Our target was Mini-ribonuclease 3.

Target sequence: MRNWQEMNALTLAYLGDAVYELWVRTHLLELGHEKVKELHKQAISYVRASTQAKVLHALLPDLNEIEQQIVMRGRNSKGGHPKNVDVLTYRHATAFESLIGYWHLSGQNSRMGWAFDQVDRMLLQERQAE

Starting nanobody sequence: QVQLVESGGGLVQPGGSLRLSCAASGRNSNLDNFFNIAWFRQAPGQGLEAVATIDNFVDKTYYADSVKGRFTISRDNSKNTLYLQMNSLRAEDTAVYYCAANFDVNGKFSYWGQGTLVTVSS

Predicted starting complex, target first:
């Protein structure tokens, strides 16, 4: 049995990026979005580093010790970051993706679903506050 | 598994300086990977007081008002060691000093050293 909590953080984030993108695209179709241009526009809001970082911040109080260890290793990974993104924001987004990768590999679908519910709630709140 | 060991305590005169060290070892003990790392102290007959804390998640450092400008928390990641530089020491700084760390955004510290005694006396 693999101990996924000890896997390299960038590797977890690599997987988590794909898992999260799949959920985002599936979720937007389920919400009724049909035009590709609109789907693309909405998906950008979900996947950008600032959204991922904000969601992670909202999840933090309810993470267990193992999950917080995953977050800190992801945050501290040495991957490069885009020039237009603050370093801290990018590190927190990477940490969020590492957490998703960990949940996916360890079969913790209920934890992942809980986290994904927070994403949608946050983006809805931001649009209402426009 | 995480072990924290303090050193550097001792007897020092008022106005003096002292540097405390906290060596971390064991599995999952890299100082950068704790959510918080901190120095606490406990004076005789008193409760624990957080003296200085590094929040690794947001890269911010906090000090108790009683020590601001006199104490500096720092670390050397190559030695996996946390430091507390204490300058302009006063009698009220006499305490057992503890190194502590956590993986808890809510501030509960799970990993503690054994403590090192600092006595500030003439």
């Amino acid at each position: 049995m693999r101990n996924w909590q000890e896997m390299n953080a960038l590797t977890l984030a690599y997987l988590g990026d794909a898992v999260y993108e799949l959920w985002v695209r599936t979720h937007l179709l389920e919400l009724g979005h049909e035009k590709v241009k609109e789907l693309h526009k909405q998906a950008i809001s979900y996947v950008r580093a600032s959204t991922q970082a904000k969601v992670l911040h909202a999840l933090l109080p309810d993470l267990n010790e193992i999950e917080q260890q995953i977050v800190m290793r992801g945050r501290n990974s040495k991957g490069g970051h885009p020039k237009n993104v603050d370093v801290l924001t990018y590190r927190h987004a990477t940490a969020f993706e590492s957490l998703i990768g960990y949940w996916h590999l360890s079969g913790q679908n209920s934890r992942m679903g809980w986290a994904f519910d927070q994403v949608d709630r946050m983006l809805l709140q931001e649009r209402q506050a426009e | 598994q995480v072990q924290l060991v303090e050193s550097g305590g001792g007897l020092v005169q008022p106005g003096g300086s002292l540097r405390l060290s906290c060596a971390a070892s064991g599995r999952n003990s890299n100082l950068d990977n704790f959510f918080n790392i901190a120095w606490f102290r406990q004076a005789p007959g008193q409760g624990l007081e957080a003296v200085a804390t590094i929040d690794n998640f947001v890269d911010k450092t906090y000090y108790a008002d009683s020590v601001k400008g006199r104490f500096t928390i720092s670390r050397d990641n190559s030695k996996n060691t946390l430091y507390l530089q204490m300058n302009s020491l006063r009698a009220e700084d006499t305490a057992v000093y503890y190194c502590a760390a956590n993986f808890d955004v809510n501030g509960k510290f799970s990993y503690w050293g054994q403590g090192t005694l600092v006595t500030v006396s003439s």

Every structure and binding effect I describe was predicted by computation, not measured.

The first mutant carried two binder edits, V58F in CDR2 and S110K in CDR3, numbering sequentially along each chain. Val58 had only grazed the target's Leu88, and Ser110 had no steady partner. With these edits, the binder's predicted hold tightened, and this mutant became the reference, the best design so far and the base for further edits. Phe58 lay against the target's His57 and His92, Lys110 formed a salt bridge with its Glu65, and binder Asn106 gained a hydrogen bond to the backbone of target Pro61. Either edit could have been responsible.

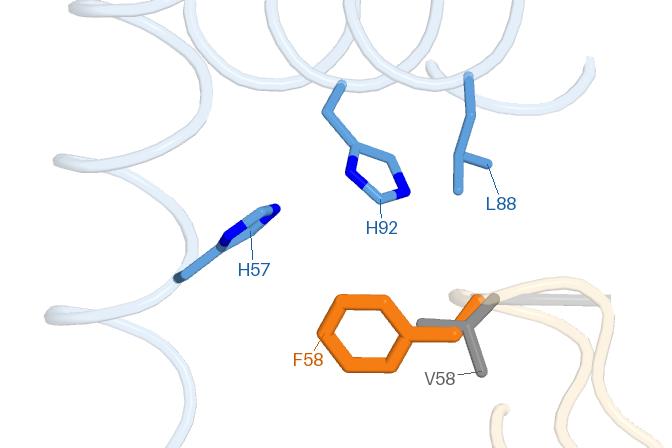
V58F beside target His57, Leu88 and His92, with the old side chain gray, the new one orange and target residues blue. Throughout, dashed lines are the polar contacts of just the one model drawn; the text follows the consensus of the predictions, so the two can differ.

Next came D32E in CDR1, where Asp32 had made a backbone hydrogen bond to target Asn76. The computed consequence was strengthened binding, and the edit was kept. Glu32 carried the same charge on a longer arm and made the same bond, so the contacts did not explain the gain.

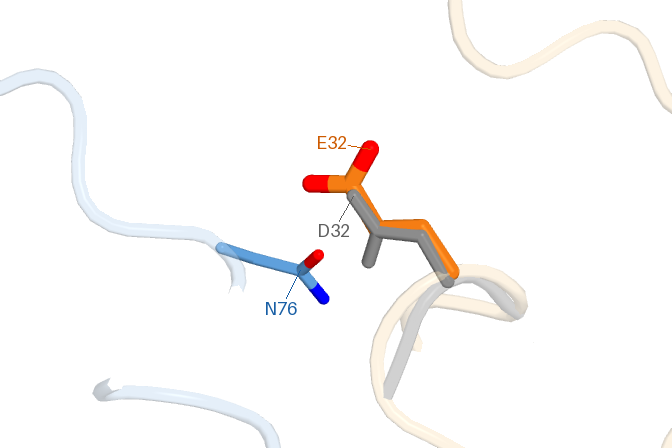
D32E beside target Asn76.

In CDR3, D104L replaced an aspartate that had a backbone hydrogen bond to target Gln68. Introducing it gave us an improvement in predicted binding, and a new reference. Leu104 kept that bond and also rested against target Leu60. A nonpolar side chain probably suited that greasy neighbor better than a carboxylate did.

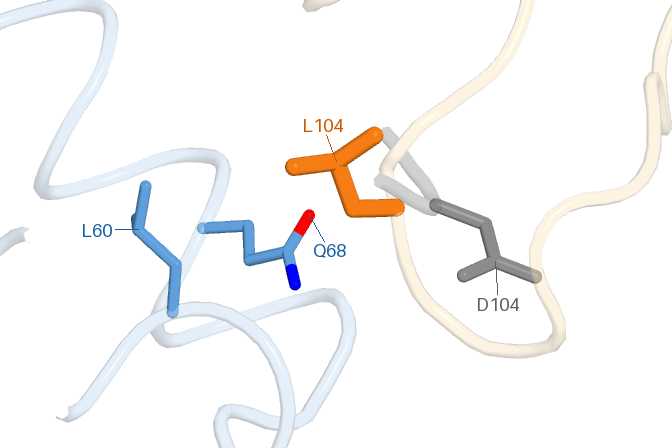
D104L with target Leu60 and Gln68.

F57L changed a CDR2 residue nestled among the target's Leu56, His57, Leu60, Val71, Met72 and His92. The modelled binding call was a large loss, so the reference stood. Leu57 retained the backbone hydrogen bonds to target Arg75 and His92, but no longer reached Leu56, His57 or Val71. Being hydrophobic was apparently not enough: this pocket between helices seemed to need the bulk of the ring.

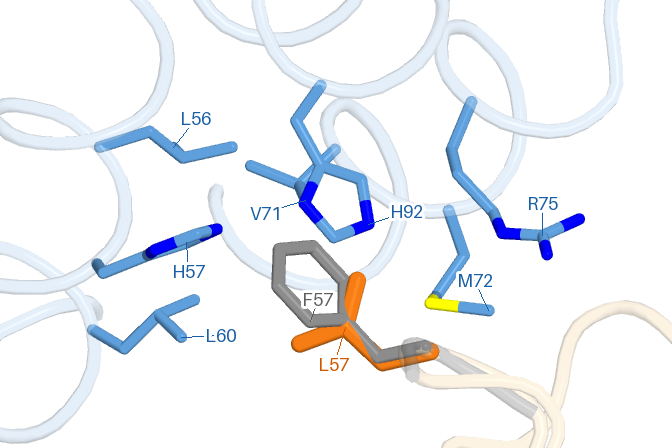
F57L among target Leu56, His57, Leu60, Val71, Met72, Arg75 and His92.

Another mutant paired F57N, in that same pocket, with N33S in CDR1, where Asn33 had hydrogen-bonded to target Asn76. With this pair, the computed hold loosened sharply, and neither edit was kept. The binder could not be placed reliably, so there were no new contacts to read. A small polar residue in a largely nonpolar pocket was a plausible cause, though Ser33 could have contributed.

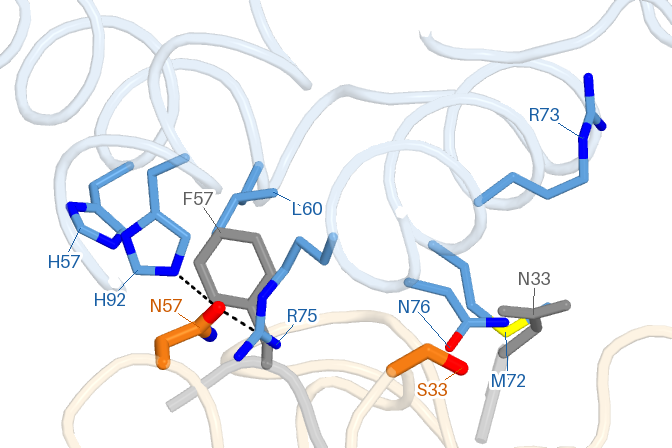
F57N and N33S, with target residues including Leu60, Met72, Asn76 and His92.

Back in CDR3, F103T replaced a ring that lay along target Glu65, Gln68 and Gln69. The predicted consequence was weakened binding, and Phe103 stayed. Thr103 touched Glu65 and hydrogen-bonded to it, but reached neither glutamine. Long polar side chains offer carbon surface too, and the new bond probably did not repay the lost packing.

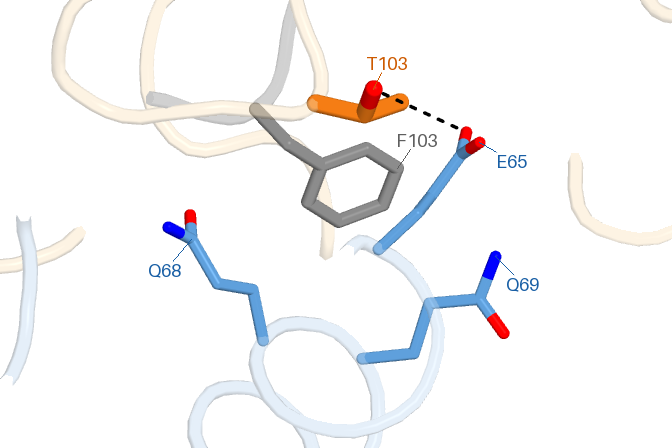
F103T beside target Glu65, Gln68 and Gln69.

Then came N30D in CDR1 with V105Y in CDR3. Asn30 had no lasting contact, while Val105 had leaned on target Glu65. Introducing both brought an improvement in modelled binding, and this became the reference. Asp30 still had no steady partner, but Tyr105 covered target Leu60 and Pro61. Other contacts shifted: binder Glu32, Phe58 and Leu104 settled against target Asn76, Leu60 and Asn64, respectively, while some contacts with target Met72 and Gln68 disappeared. The tyrosine looked the likelier contributor, but was not tested alone.

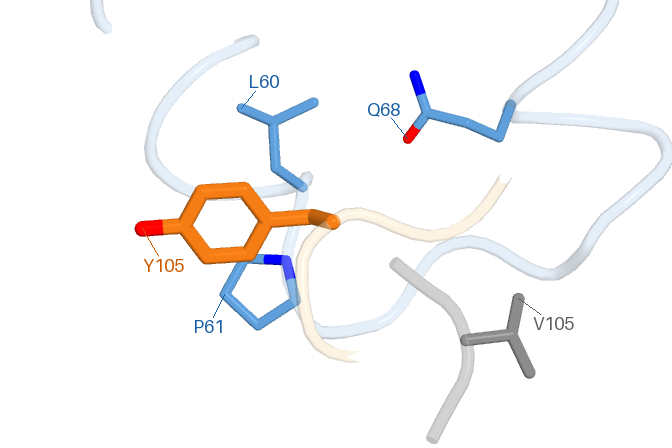
V105Y near target Leu60, Pro61 and Gln68, with the old binder laid onto the new pose.

F35A and F103S arrived together. Phe35, in CDR1, had touched target Leu60 and Gln68, and Phe103 had touched target Glu65 and Gln69. The computed call for the pair was a heavy loss, leaving the reference unchanged. Ala35 merely brushed Gln68, Ser103 kept only Glu65, and binder Phe58 and Tyr105 each lost some packing. Removing both rings probably left the interface underfilled, although their shares could not be separated.

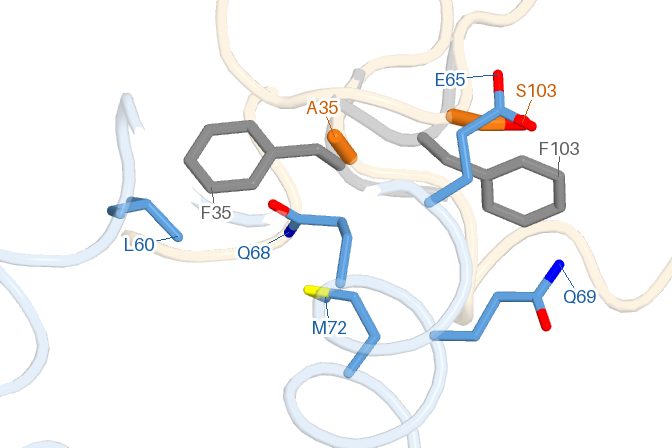
F103S and F35A with target Leu60, Glu65, Gln68, Gln69 and Met72.

The next mutant combined N33F, at the hydrogen bond to target Asn76, with F58M, where the ring had met target His57, Leu60 and His92. With these edits, the predicted grip slackened greatly, and both were dropped. Phe33 lay against target Arg73 and Asn76 without the hydrogen bond, and Met58 only skimmed target Leu88 and His92. Either change might have outweighed the additions, which included a salt bridge from binder Asp59 to target Arg91.

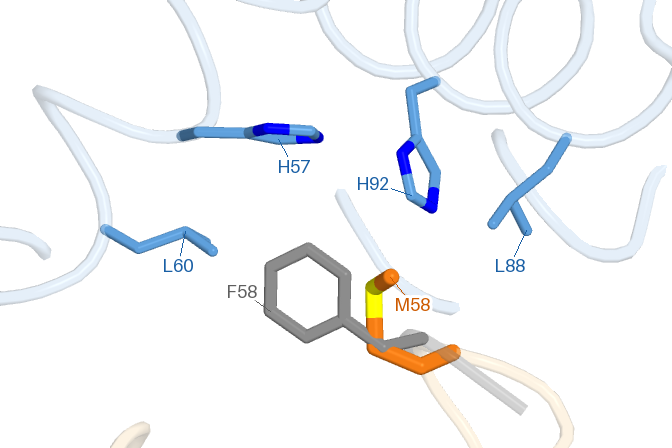
F58M near target His57, Leu60, Leu88 and His92.

L104F with Y105V moved an aromatic ring one place along CDR3. Leu104 had contacted target Asn64 and Glu65, and Tyr105 had covered target Leu60 and Pro61. The modelled consequence was much weaker binding, so the reference stood. Phe104 took over Leu60 and Pro61 and made a backbone hydrogen bond to target Gln68, but left Asn64 and Glu65, while Val105 hardly engaged. The ring seemed to have done its neighbor's job at the expense of its own.

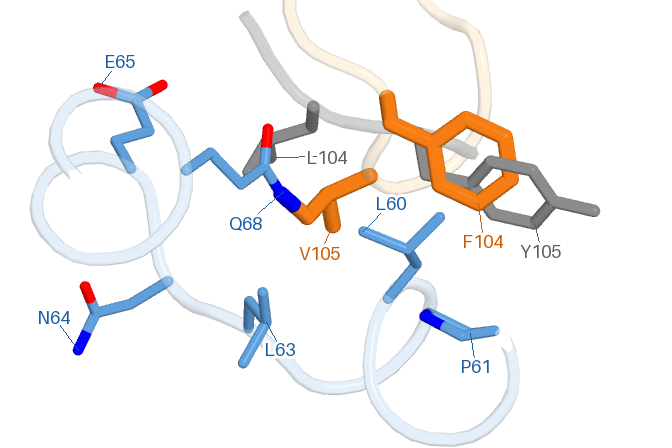
L104F and Y105V with target Leu60, Pro61, Leu63, Asn64, Glu65 and Gln68.

In CDR2, N56D put a negative charge on a residue with a backbone hydrogen bond to target Arg75. What we got on introducing it was a steep decline in predicted binding, and Asn56 stayed. Asp56 kept the bond but formed no salt bridge with the arginine, and binder Glu32 and Leu104 lost some packing. These shifts did not readily explain so large an effect; the cost of stripping water from an unpaired charge was one possibility.

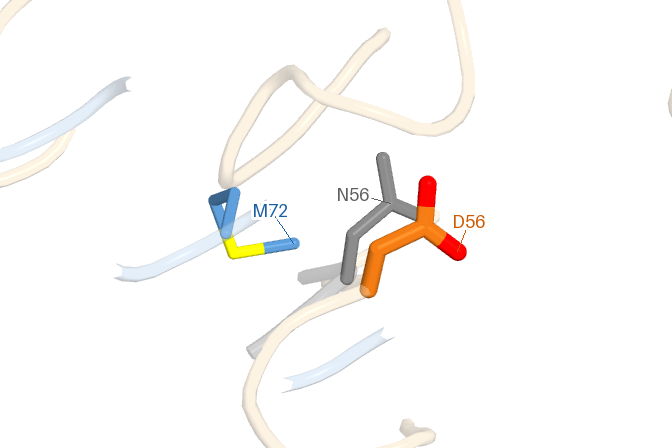
N56D with target Met72.

F34R changed a CDR1 residue that had only fleeting contact with target Met72. The computed binding call was a large loss, and the edit was discarded. Arg34 made only glancing contact with target Gln69 and Met72, while binder Glu32 and Phe58 lost packing and other residues gained some. Perhaps Phe34 had supported the shape of its loop, something target contacts alone could not show.

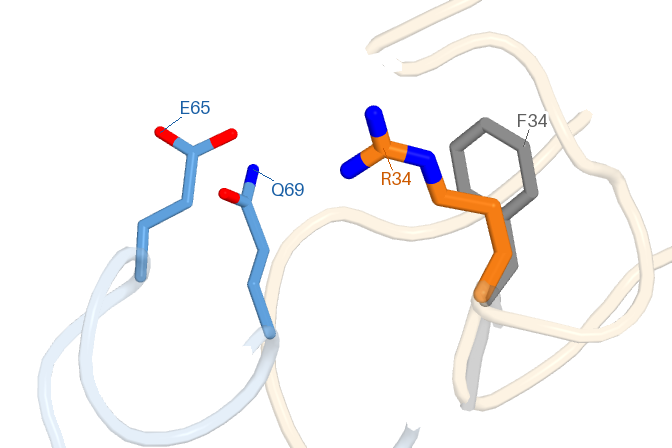
F34R near target Glu65 and Gln69.

F57T and L104S then changed both the ring in the pocket by target Val71 and the leucine against target Asn64 and Glu65. With the two edits, the modelled hold became far looser, and the reference remained. No trustworthy pose emerged. The result fitted the idea that binder position 57 needed a large ring, though the serine might have added to the cost.

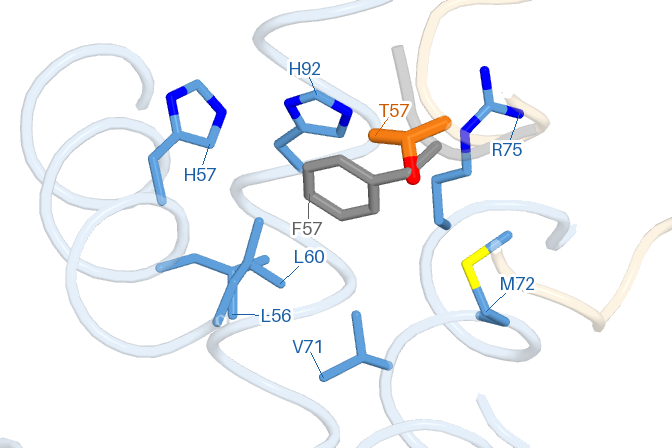
F57T laid onto the earlier design's pose, among target Leu56, His57, Leu60, Val71, Met72, Arg75 and His92.

N33S returned on its own, again replacing the asparagine bonded to target Asn76. Its predicted consequence was weakened binding, so it was not kept. Ser33 scarcely reached target Met72 and Asn76, and was presumably too short to make the bond. This loss was milder than when F57N had accompanied it, which pointed to a further cost from F57N, although the reference had changed in between.

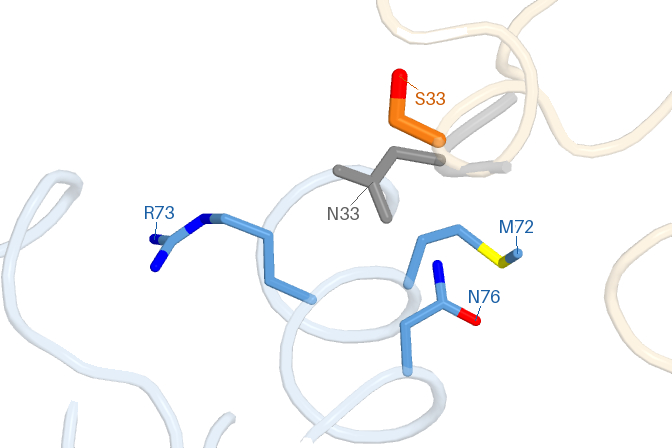
N33S beside target Met72, Arg73 and Asn76.

F58V restored the starting valine where Phe58 had rested on target His57, Leu60 and His92. Introducing it gave a sharp decline in computed binding, and Phe58 stayed. Val58 made only marginal contact with target Arg75, Leu88 and His92. This single edit showed that Phe58 mattered in its own right, probably by covering a surface that neither valine nor methionine had covered. The contribution of Lys110 remained unresolved.

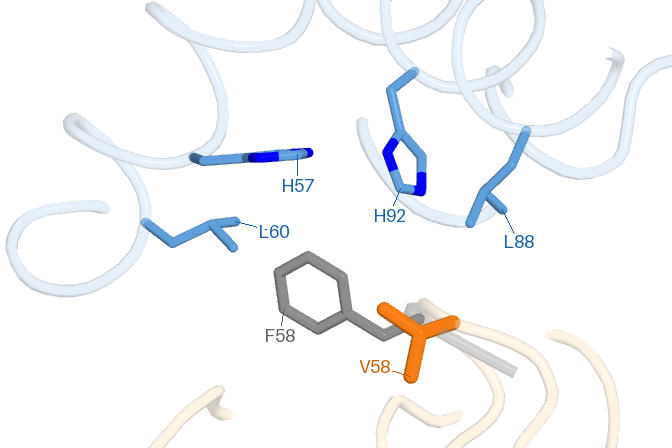
F58V with target His57, Leu60, Leu88 and His92.

The best design overall thus carried N30D, D32E, V58F, D104L, V105Y and S110K. It was predicted to bind far better than the starting nanobody, with a confidently modelled interface.

Final sequence: QVQLVESGGGLVQPGGSLRLSCAASGRNSDLENFFNIAWFRQAPGQGLEAVATIDNFFDKTYYADSVKGRFTISRDNSKNTLYLQMNSLRAEDTAVYYCAANFLYNGKFKYWGQGTLVTVSS

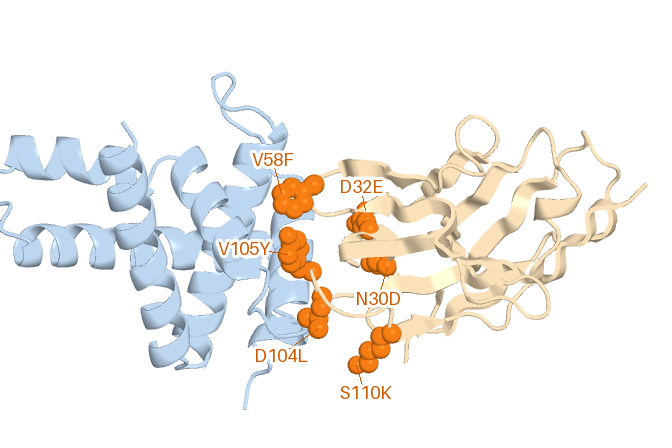
The whole final complex, with the target pale blue, the binder pale orange and side chains that differ from the start as orange spheres.

So what did this target want from a binder? Above all, the predictions favored aromatic packing around its Leu60. In CDR2, that meant Phe57 filling the pocket between helices and Phe58 covering target His57 and His92. In CDR3, they favored a ring at 103, leucine over aspartate at 104 and, on the evidence of paired edits, tyrosine at 105. In CDR1, they favored Glu32, Phe34 and probably Phe35, with Asn33 reaching target Asn76. A neutral Asn56 was preferred for the backbone bond to target Arg75. Salt bridges joined binder Arg27, Asp59 and Lys110 to target Glu6, Arg75 and Glu65, respectively, though none was tested alone. The predictions argued against shrinking the interface rings, trading broad packing for a hydrogen bond, and putting aspartate at 56 or arginine at 34, however harmless those sites looked from their contacts.